The target is a DUF1653 domain-containing protein from Lishizhenia, possibly a single domain of it: MEHKVKDFPQYRRLFNGKSYYKITSSSEFVELQQVGEKWFCYQIKAAQYFEILRLNDMLETSDLYLEIPAQEYLTIEQQIAD

The starting binder is an antibody Fv with heavy and light variable domains: VH: QVQLQESGPGLVKPSETLSLTCTVSGGSISSSRSAWGWIRQPPGKGLEWIGSIFFNGSTNYNPSLKSRVTISVDTSKNQFSLKMNSMTAADTAVYYCAREVLNPVSPRLNINNFLLFYWGQGTLVTVSS VL: QSALTQPPSVSGAPGQRVAISCTGSSANIGADYEVHWYQQLPRTAPKLLIYGNSYRRSGVPDRFSGSQSGTSASLVITGLQPEDEADYFCQSQDRNTANVVFGTGTKVTVL

Here is the predicted structure of the unmutated complex.
């Protein structure tokens, strides 16, 4: 019954492909979010109640926040840098 | 993969207290920092939210039921529970437990908008003398 | 304290299109208060079908689609199949109380 809360970073994709996450600690993540044809990068330090709850959903709800290889995240991140 | 299972009596006498337990497997209530809910459905009718409990211990209850409902967590047993006092025939229903997940596509992190993402199979509770 | 209003039933032949409305108020349907849809097959628990107005849960066929406009939402099933015969519930949340609010439910019958 153990989940992988202490082995960071962890990478997730929302199953609809519109957001990618790099979870860097139990309280921090980066979101790459598609709006229209463009991607935006947000750094989140989860200090507020709902931020903490959302980060936990990313770790614990694999049907919604799909585990992905780091390379899949990096591919999207490179599009933002370009 | 989180799974939920309701347990408790199938028959309750009028005026008595219903006590149901939801056992969580495939995840830990204490480490999940999640929200958990109870929903009921009278036979042939619609869904009624009873209430929710959050990882910090706070609760939110349906105002029409609030005076007789208590939801609690027992992390040592990986369970959360529903108690409903003063049962009547109108309380006959299938009772479901669920794990609530924040809407992942909400544009704002501070918007309270939950999905009922994982459901138990439900347990029929009949109130009859 | 307000259920979302849905038609009690809709029906269609296989291959046809059906639409299910879900009507609320400014307190529970709008830009920041998105609508979710559940399918309930006979004698089973509801299952999340559509979330965030229009996003399908993994494994849901793309003949199911959702939309929201003003204080109303809609679930559309195109190419209706016999296995789509079920009860469908919309769900939102009240912006002031955080109460979970379900729709009244719609039975879809495949003719």
């Amino acid at each position: 019954m153990e989940h992988k809360v202490k082995d960071f970073p962890q990478y997730r994709r929302l199953f609809n492909g519109k957001s990618y996450y790099k979870i860097t600690s139990s309280s921090e993540f980066v979101e790459l979010q598609q709006v229209g044809e463009k991607w935006f990068c947000y750094q989140i330090k989860a200090a507020q109640y709902f931020e903490i709850l959302r980060l936990n959903d990313m770790l614990e709800t694999s049907d919604l926040y799909l585990e992905i290889p780091a390379q899949e995240y990096l591919t999207i991140e490179q599009q933002i840098a370009d | 993969q989180v799974q939920l299972q309701e347990s408790g009596p199938g028959l309750v006498k009028p005026s008595e207290t219903l006590s149901l337990t939801c056992t969580v497997s495939g995840g830990s209530i204490s480490s999940s920092r999640s929200a958990w809910g109870w929903i009921r459905q009278p036979p042939g009718k619609g869904l009624e939210w009873i209430g929710s409990i959050f990882f910090n211990g706070s609760t939110n209850y349906n105002p029409s039921l609030k005076s007789r409902v208590t939801i609690s967590v027992d992390t040592s047993k990986n369970q959360f529970s529903l108690k409903m006092n003063s049962m009547t025939a109108a309380d006959t229903a299938v009772y479901y437990c669920a794990r609530e997940v924040l809407n992942p596509v909400s544009p704002r992190l501070n918007i309270n908008n939950f999905l009922l993402f994982y459901w138990g199979q439900g347990t029929l509770v009949t109130v009859s003398s | 304290q307000s259920a979302l209003t849905q038609p009690p039933s809709v029906s269609g032949a296989p291959g046809q299109r059906v639409a299910i409305s879900c009507t609320g108020s400014s307190a529970n349907i709008g830009a920041d208060y998105e609508v979710h849809w559940y399918q309930q097959l006979p004698r089973t628990a509801p299952k999340l079908l559509i979330y965030g107005n229009s996003y399908r849960r993994s494994g849901v066929p793309d003949r199911f689609s959702g939309s929201q406009s003003g204080t109303s939402a809609s679930l559309v099933i195109t190419g209706l199949q016999p296995e789509d015969e079920a009860d469908y519930f919309c769900q939102s949340q009240d912006r002031n109380t955080a109460n979970v609010v379900f729709g009244t439910g719609t039975k879809v019958t495949v003719l």

The site has a helical stretch where Tyr49, Phe50, Ile52 and Leu53 lead into the polar Arg54, Asn56, Asp57 and Glu60. Loops contribute Phe15, Asn16, Thr61, Asp63 and Leu64. The heavy chain covers the helix, and its third complementarity-determining region (CDR-H3) shares the loops with the light chain. Binder residues carry the prefix H: or L: and are numbered sequentially along each chain, not by an antibody scheme; target residues have no prefix.

All structures and effects described here are model predictions, plausible but untested by experiment. Each step makes one or two swaps in the incumbent, the best design so far.

## Step 1: H:Asn110→Val

H:Asn110, in CDR-H3, only grazes Phe50. Introducing valine here leaves the predicted affinity essentially unchanged, and the starting design remains the incumbent. The valine finds no lasting partner, although H:Ile111 now meets Phe50 and H:Tyr118 rests against Asp63. A hydrophobic side chain probably gains little where it has nothing to cover.

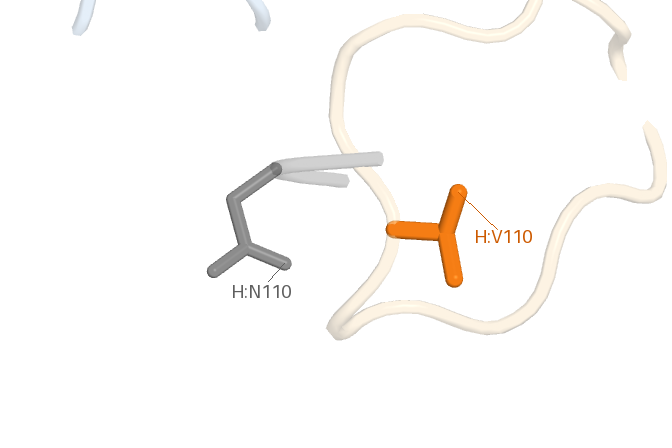
The H:Asn110→Val swap, with the old side chain gray and the new one orange; target residues, blue in other close-ups, are too distant to appear. Throughout, dashed lines are the polar contacts of just the one model drawn; the text counts only contacts that most of the models share.

## Step 2: H:Phe55→Gly and L:Arg57→Tyr

H:Phe55, in CDR-H2, lies against Tyr49, Ile52 and Leu53, while L:Arg57, in CDR-L2, forms a salt bridge with Asp63. The computed effect of the two swaps on binding is favorable, and both are carried forward.

The glycine retains only a glancing contact with Tyr49. The tyrosine leans on Phe15 and hydrogen-bonds to the Asp63 backbone. Elsewhere, the H:Ser32 backbone bonds to Tyr49 and H:Arg99 pairs with Glu60, while H:Ser34 lets go of Asn56 and L:Tyr51 of Leu64. Tyrosine may suit this partly aromatic, partly polar patch, or glycine may let the heavy chain settle differently; neither swap can be credited alone.

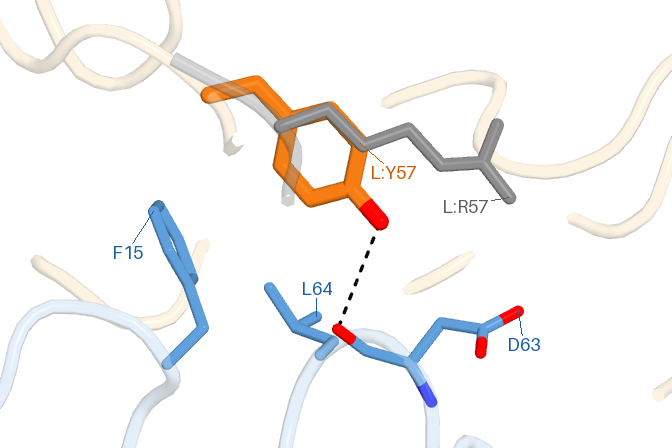
The L:Arg57→Tyr swap beside target residues Phe15, Asp63 and Leu64.

## Step 3: H:Arg99→Pro and L:Tyr57→Ile

H:Arg99, at the base of CDR-H3, forms salt bridges with Asp57 and Glu60, and L:Tyr57 spans Phe15 and the Asp63 backbone. Within the binder, this double change sharply decreases predicted affinity, so the incumbent stays. No reliable pose emerges from which to read new contacts. Proline removes a charge and constrains the backbone, while isoleucine lacks both ring and hydroxyl, so either could be responsible.

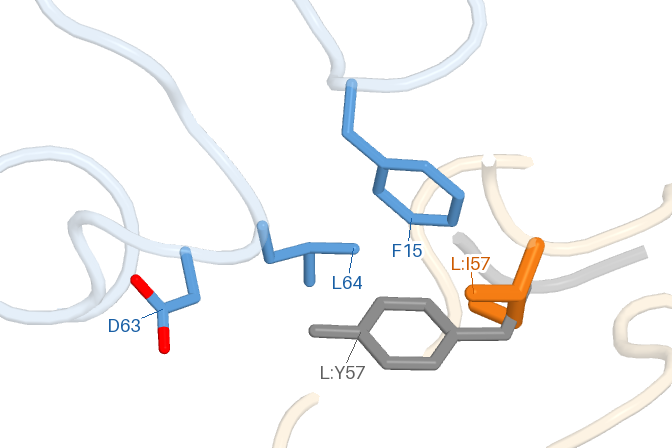
The L:Tyr57→Ile swap with target residues Phe15, Asp63 and Leu64.

## Step 4: H:Arg99→Ile and H:Phe117→Tyr

The arginine that pairs with Asp57 and Glu60 changes together with H:Phe117, which sits against Thr61, Asp63 and Leu64 at the other end of CDR-H3. Carrying both swaps, the design is expected to bind far more weakly than the incumbent and is set aside. Its placement on the target is uncertain. Loss of the arginine is common to this step and the previous one, though the added hydroxyl may also contribute.

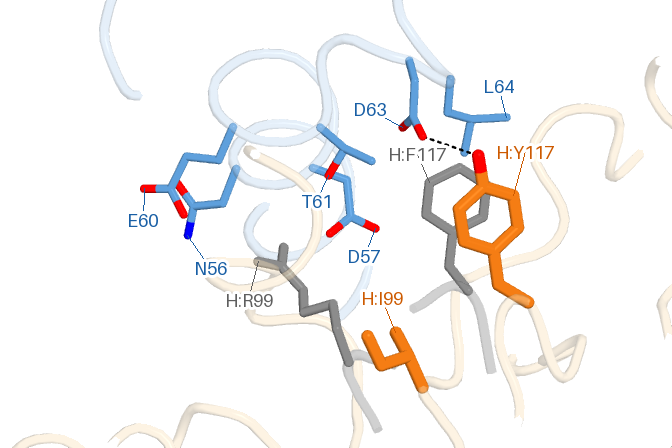
The H:Arg99→Ile and H:Phe117→Tyr swaps among target residues Asn56, Asp57, Glu60, Thr61, Asp63 and Leu64.

## Step 5: H:Phe117→Leu

Here the ring touching Thr61, Asp63 and Leu64 is the only thing replaced. Introducing leucine lowers the modelled affinity, and phenylalanine is retained. Leucine still reaches Thr61 and Leu64 but misses Asp63, and L:Tyr57 loses its hydrogen bond to that residue's backbone. Hydrophobicity alone seems insufficient: the broad ring may help seat the target loop against both chains.

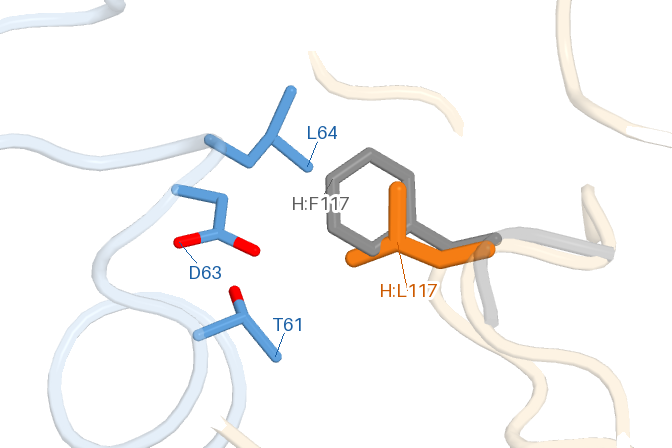
The H:Phe117→Leu swap beside target residues Thr61, Asp63 and Leu64.

## Step 6: H:Asn112→Ile and L:Ser58→Trp

Both original residues are small, polar neighbors of target rings: H:Asn112 in CDR-H3 touches Phe50, and L:Ser58 in CDR-L2 touches Phe15. The predicted effect of the pair on binding is negligible, and neither is kept. The replacements meet the same two rings. H:Leu109 gains contact with Ile44 and a backbone hydrogen bond to Arg54, while H:Arg99 loses Glu60. Extra hydrophobic bulk apparently offers no net benefit, though opposing effects could be cancelling.

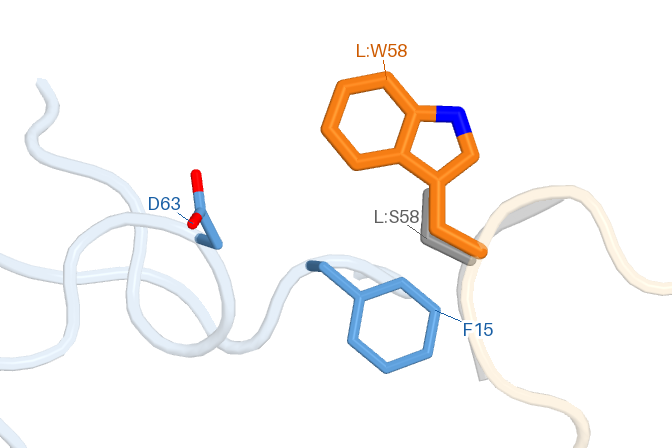
The L:Ser58→Trp swap with target residues Phe15 and Asp63.

## Step 7: H:Asn56→Thr

H:Asn56, in CDR-H2, rests on Tyr49. The change to threonine does not appreciably alter computed affinity, and the incumbent stands. Threonine only brushes Tyr49, and both the H:Ser32 bond to Tyr49 and the H:Arg99 bridge to Glu60 disappear. Their loss at so little cost suggests that these contacts are secondary.

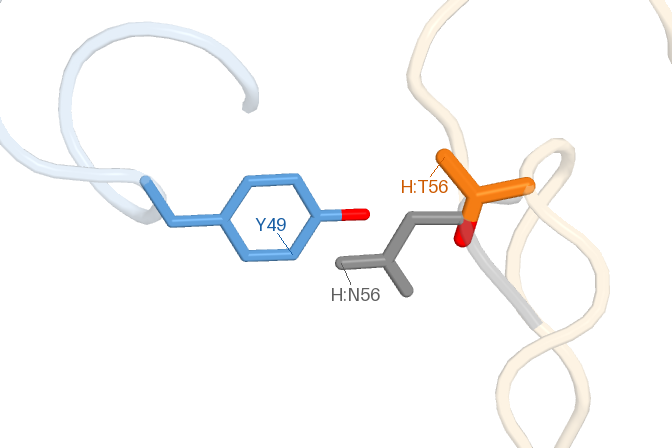
The H:Asn56→Thr swap next to target residue Tyr49.

## Step 8: H:Arg99→Leu

This swap isolates the arginine that bridges to Asp57 and Glu60. With leucine there, the design is predicted to be a much weaker binder than the incumbent and is dropped. Once more, no dependable pose is found. All three variants with an uncharged residue here behave alike, which suggests that pairing with the acidic end of the helix anchors the interface.

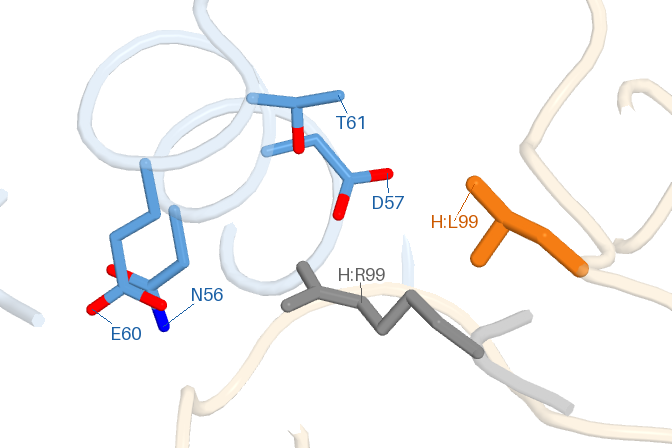
The H:Arg99→Leu swap with target residues Asn56, Asp57, Glu60 and Thr61.

## Step 9: H:Ala35→Pro

H:Ala35, in CDR-H1, makes marginal contact with Leu53. Introducing proline leaves expected affinity about where it was, so alanine stays. Proline has no persistent target contact, but its neighbors change partners. H:Ser34 gains a hydrogen bond to Asp57, H:Ser32 loses its bond to Tyr49, and H:Arg33 gives up Ile52 and a backbone bond to Asn56. The loop seems able to rearrange without net gain or loss.

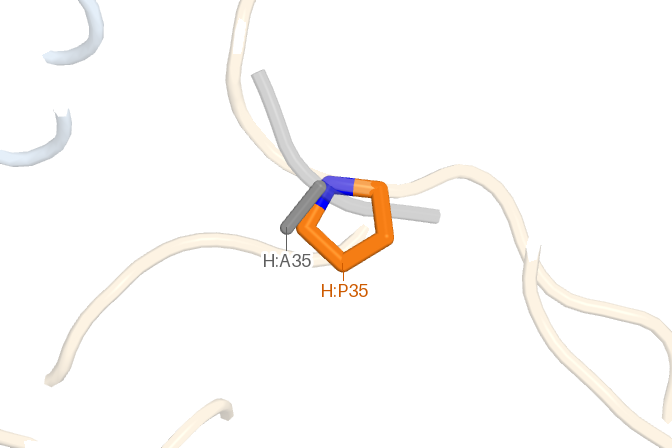
The H:Ala35→Pro swap, with no target residue near enough to show.

## Step 10: L:Arg56→Tyr

L:Arg56, in CDR-L2, just skims Phe15. The modelled effect of tyrosine on binding is unfavorable, and the swap is discarded. The new ring engages Phe15 no more than arginine does. H:Arg99 loses its bridge to Glu60, but that also happens without penalty in steps 6 and 7, so the contacts do not explain the decline.

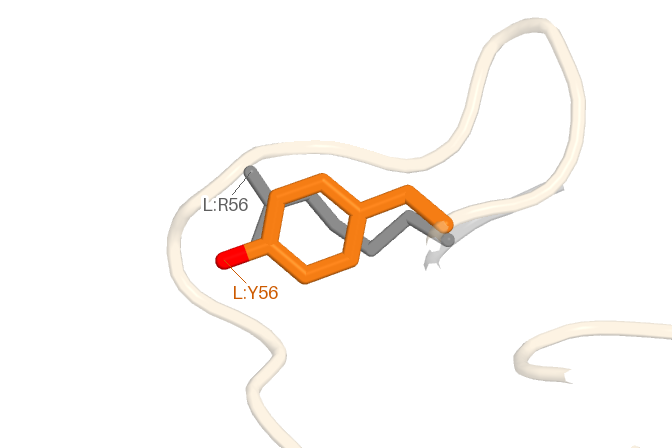
The L:Arg56→Tyr swap, with no target residue within drawing range.

## Step 11: H:Leu109→Arg and H:Asn110→Asp

In the incumbent, neither of these CDR-H3 residues holds a stable contact with the target. Together the changes increase predicted affinity, and the variant becomes the incumbent. H:Arg109 forms a salt bridge with Glu31 on a target strand, H:Asp110 lightly touches Phe50, and H:Arg99 loses Glu60. The new charges may fit the local electrostatics better, but the paired swap does not reveal which matters.

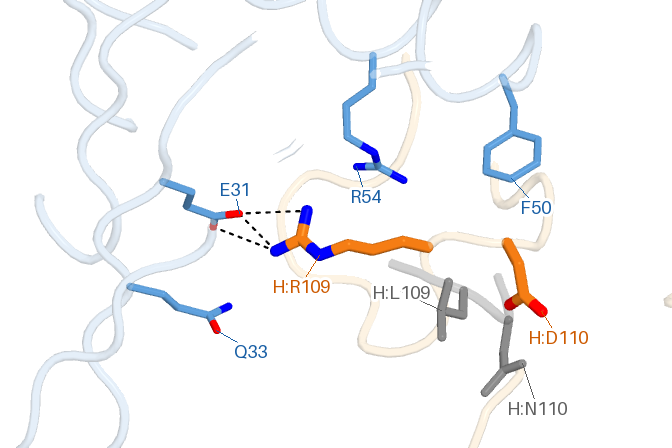
The H:Leu109→Arg and H:Asn110→Asp swaps with target residues Glu31, Gln33, Phe50 and Arg54.

## Step 12: H:Leu102→Ile

H:Leu102, in CDR-H3, nestles against Phe50, Leu53 and Arg54, and its backbone hydrogen-bonds to Asp57. Carrying isoleucine, the design is expected to bind more strongly than the incumbent and replaces it. The backbone bond and the contacts with Leu53 and Arg54 persist, while that with Phe50 lapses. No added contact accounts for the gain; branching nearer the backbone may steady the loop or fit the helix more closely.

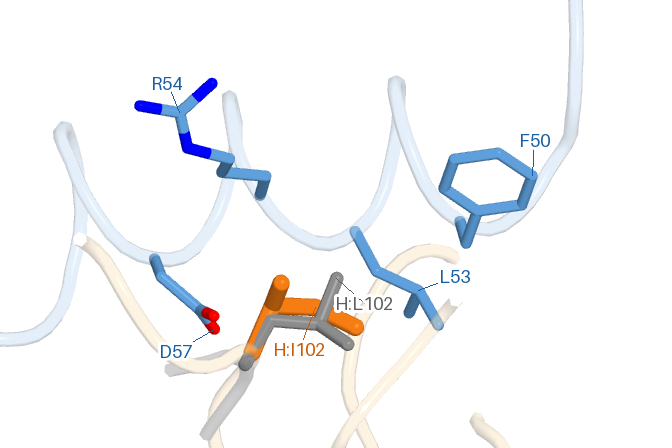
The H:Leu102→Ile swap among target residues Phe50, Leu53, Arg54 and Asp57.

## Step 13: H:Asn113→Asp

H:Asn113 lies in CDR-H3 without a regular partner on the target. Introducing aspartate leaves computed affinity much the same, and the swap is not adopted. Aspartate is equally unengaged, so its charge probably sits too far from the target to matter.

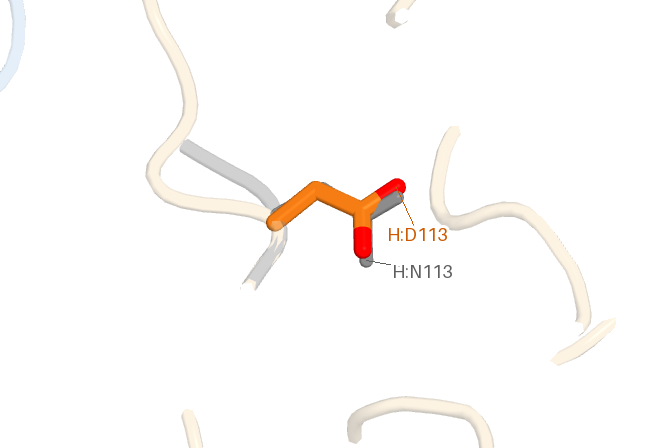
The H:Asn113→Asp swap, with no target residue close enough to appear.

## Step 14: H:Ile111→Thr

H:Ile111, also in CDR-H3, has only a faint contact with Phe50. The predicted effect of threonine on binding is neutral, and isoleucine remains. The smaller, more polar side chain makes no sustained target contact, implying that this position contributes little hydrophobic burial.

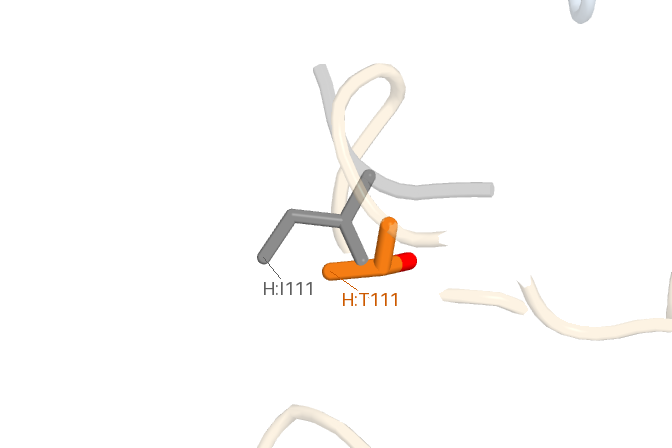
The H:Ile111→Thr swap, with no target residue near enough to draw.

## Step 15: H:Phe54→Arg

H:Phe54, in CDR-H2, presses against Tyr49 and Leu53. The change to arginine increases modelled affinity and passes into the incumbent. Arginine only grazes those two residues, and Tyr49 also loses its contacts with H:Ser32 and H:Asn56. Meanwhile H:Ile102 reaches Phe50 and H:Arg109 lies against Tyr42. A looser hold around Tyr49 may allow CDR-H3 to seat better, which would make the benefit indirect.

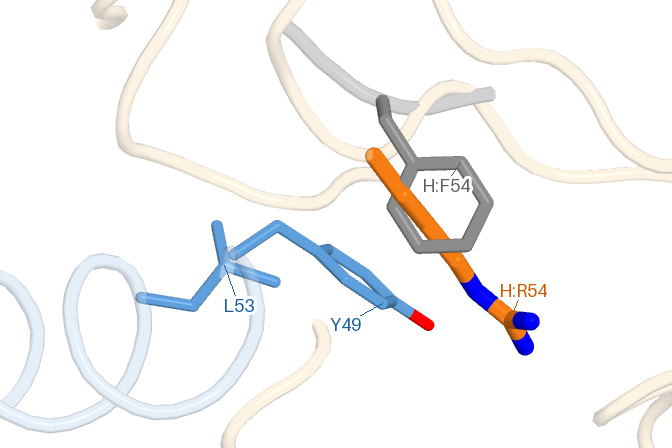
The H:Phe54→Arg swap beside target residues Tyr49 and Leu53.

## Step 16: H:Ser28→Asp and H:Phe117→Lys

H:Ser28, in CDR-H1, bonds through its backbone to Glu60, and H:Phe117 covers Asp63 and Leu64. With both swaps, the design is predicted to be a far weaker binder than the incumbent, which stays.

The aspartate scarcely reaches Glu60, while the lysine forms a salt bridge with Asp63 and still touches Leu64. In the light chain, L:Tyr51 and L:Tyr57 both leave Phe15, and L:Tyr51 loses its bond to Asn16. New contacts join L:Tyr51 to Leu64, L:Tyr55 to Asn16 and L:Tyr57 to Asp63. Repulsion from Glu60 and loss of the ring are both plausible causes, and the new salt bridge evidently does not compensate.

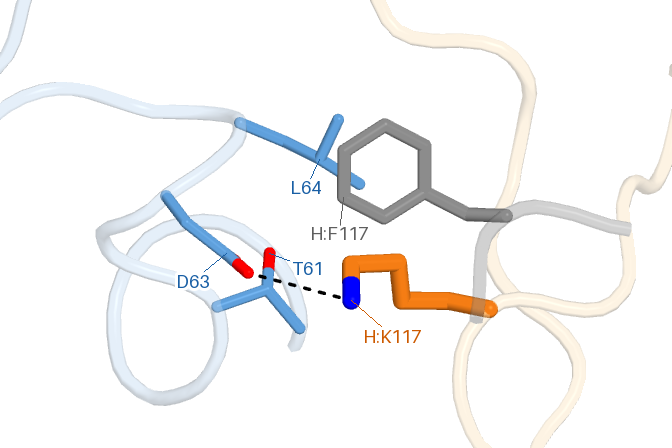
The H:Phe117→Lys swap with target residues Thr61, Asp63 and Leu64.

## Step 17: H:Arg109→Val

H:Arg109 pairs with Glu31 and touches Tyr42, but also lies near the like charge of Arg54. Introducing valine leaves predicted affinity about the same, and arginine is retained. Valine makes only fleeting contact with Gln48, Phe50 and Glu51, and H:Pro104 loses Tyr65. Attraction to Glu31 may be offset by repulsion from Arg54, which cautions against attributing the gain in step 11 to that salt bridge.

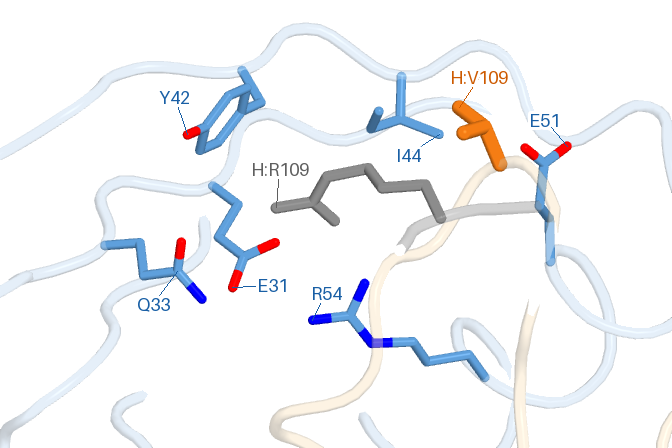
The H:Arg109→Val swap with target residues Glu31, Gln33, Tyr42, Ile44, Glu51 and Arg54.

## The resulting design

The best design overall has this sequence: VH: QVQLQESGPGLVKPSETLSLTCTVSGGSISSSRSAWGWIRQPPGKGLEWIGSIRGNGSTNYNPSLKSRVTISVDTSKNQFSLKMNSMTAADTAVYYCAREVINPVSPRRDINNFLLFYWGQGTLVTVSS VL: QSALTQPPSVSGAPGQRVAISCTGSSANIGADYEVHWYQQLPRTAPKLLIYGNSYRYSGVPDRFSGSQSGTSASLVITGLQPEDEADYFCQSQDRNTANVVFGTGTKVTVL

It carries H:Phe54→Arg, H:Phe55→Gly, H:Leu102→Ile, H:Leu109→Arg, H:Asn110→Asp and L:Arg57→Tyr. Its predicted binding is far better than that of the starting design, and its interface is modelled with confidence.

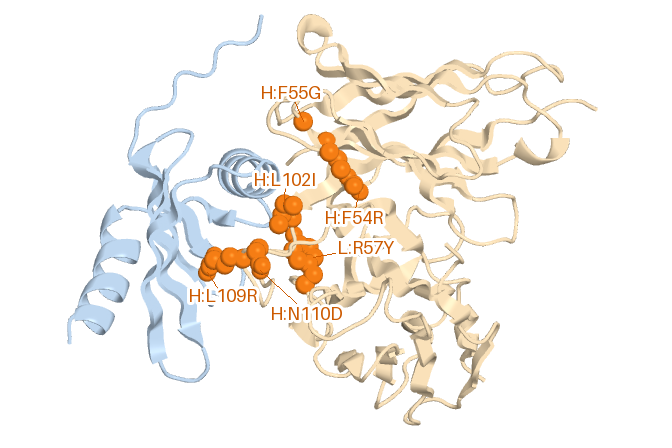
The whole final complex, with the target pale blue, the binder pale orange and the side chains that differ from the start as orange spheres.

The predictions favor a binder that holds both the helix and the adjoining loops, chiefly through CDR-H3. The clearest requirement is H:Arg99 opposite Asp57; its second bridge, to Glu60, is dispensable. Against Phe50, Leu53 and Arg54, the hydrophobic H:Ile102 is preferred to leucine, with its backbone bonded to Asp57. Over Asp63 and Leu64, the aromatic H:Phe117 fares best. L:Tyr57 links that loop to Phe15, although its benefit is seen only together with H:Gly55. Near Tyr49, CDR-H2 does better without its two phenylalanines, and the charged pair H:Arg109 and H:Asp110 is favored even though valine can stand in for the arginine.

The changes to avoid are nonpolar replacements of H:Arg99, removal of the H:Phe117 ring and tyrosine in place of L:Arg56. An acidic residue facing Glu60 is also suspect. Added hydrophobic bulk at the margins brings no evident gain, and a new salt bridge is not by itself a sign of stronger predicted binding.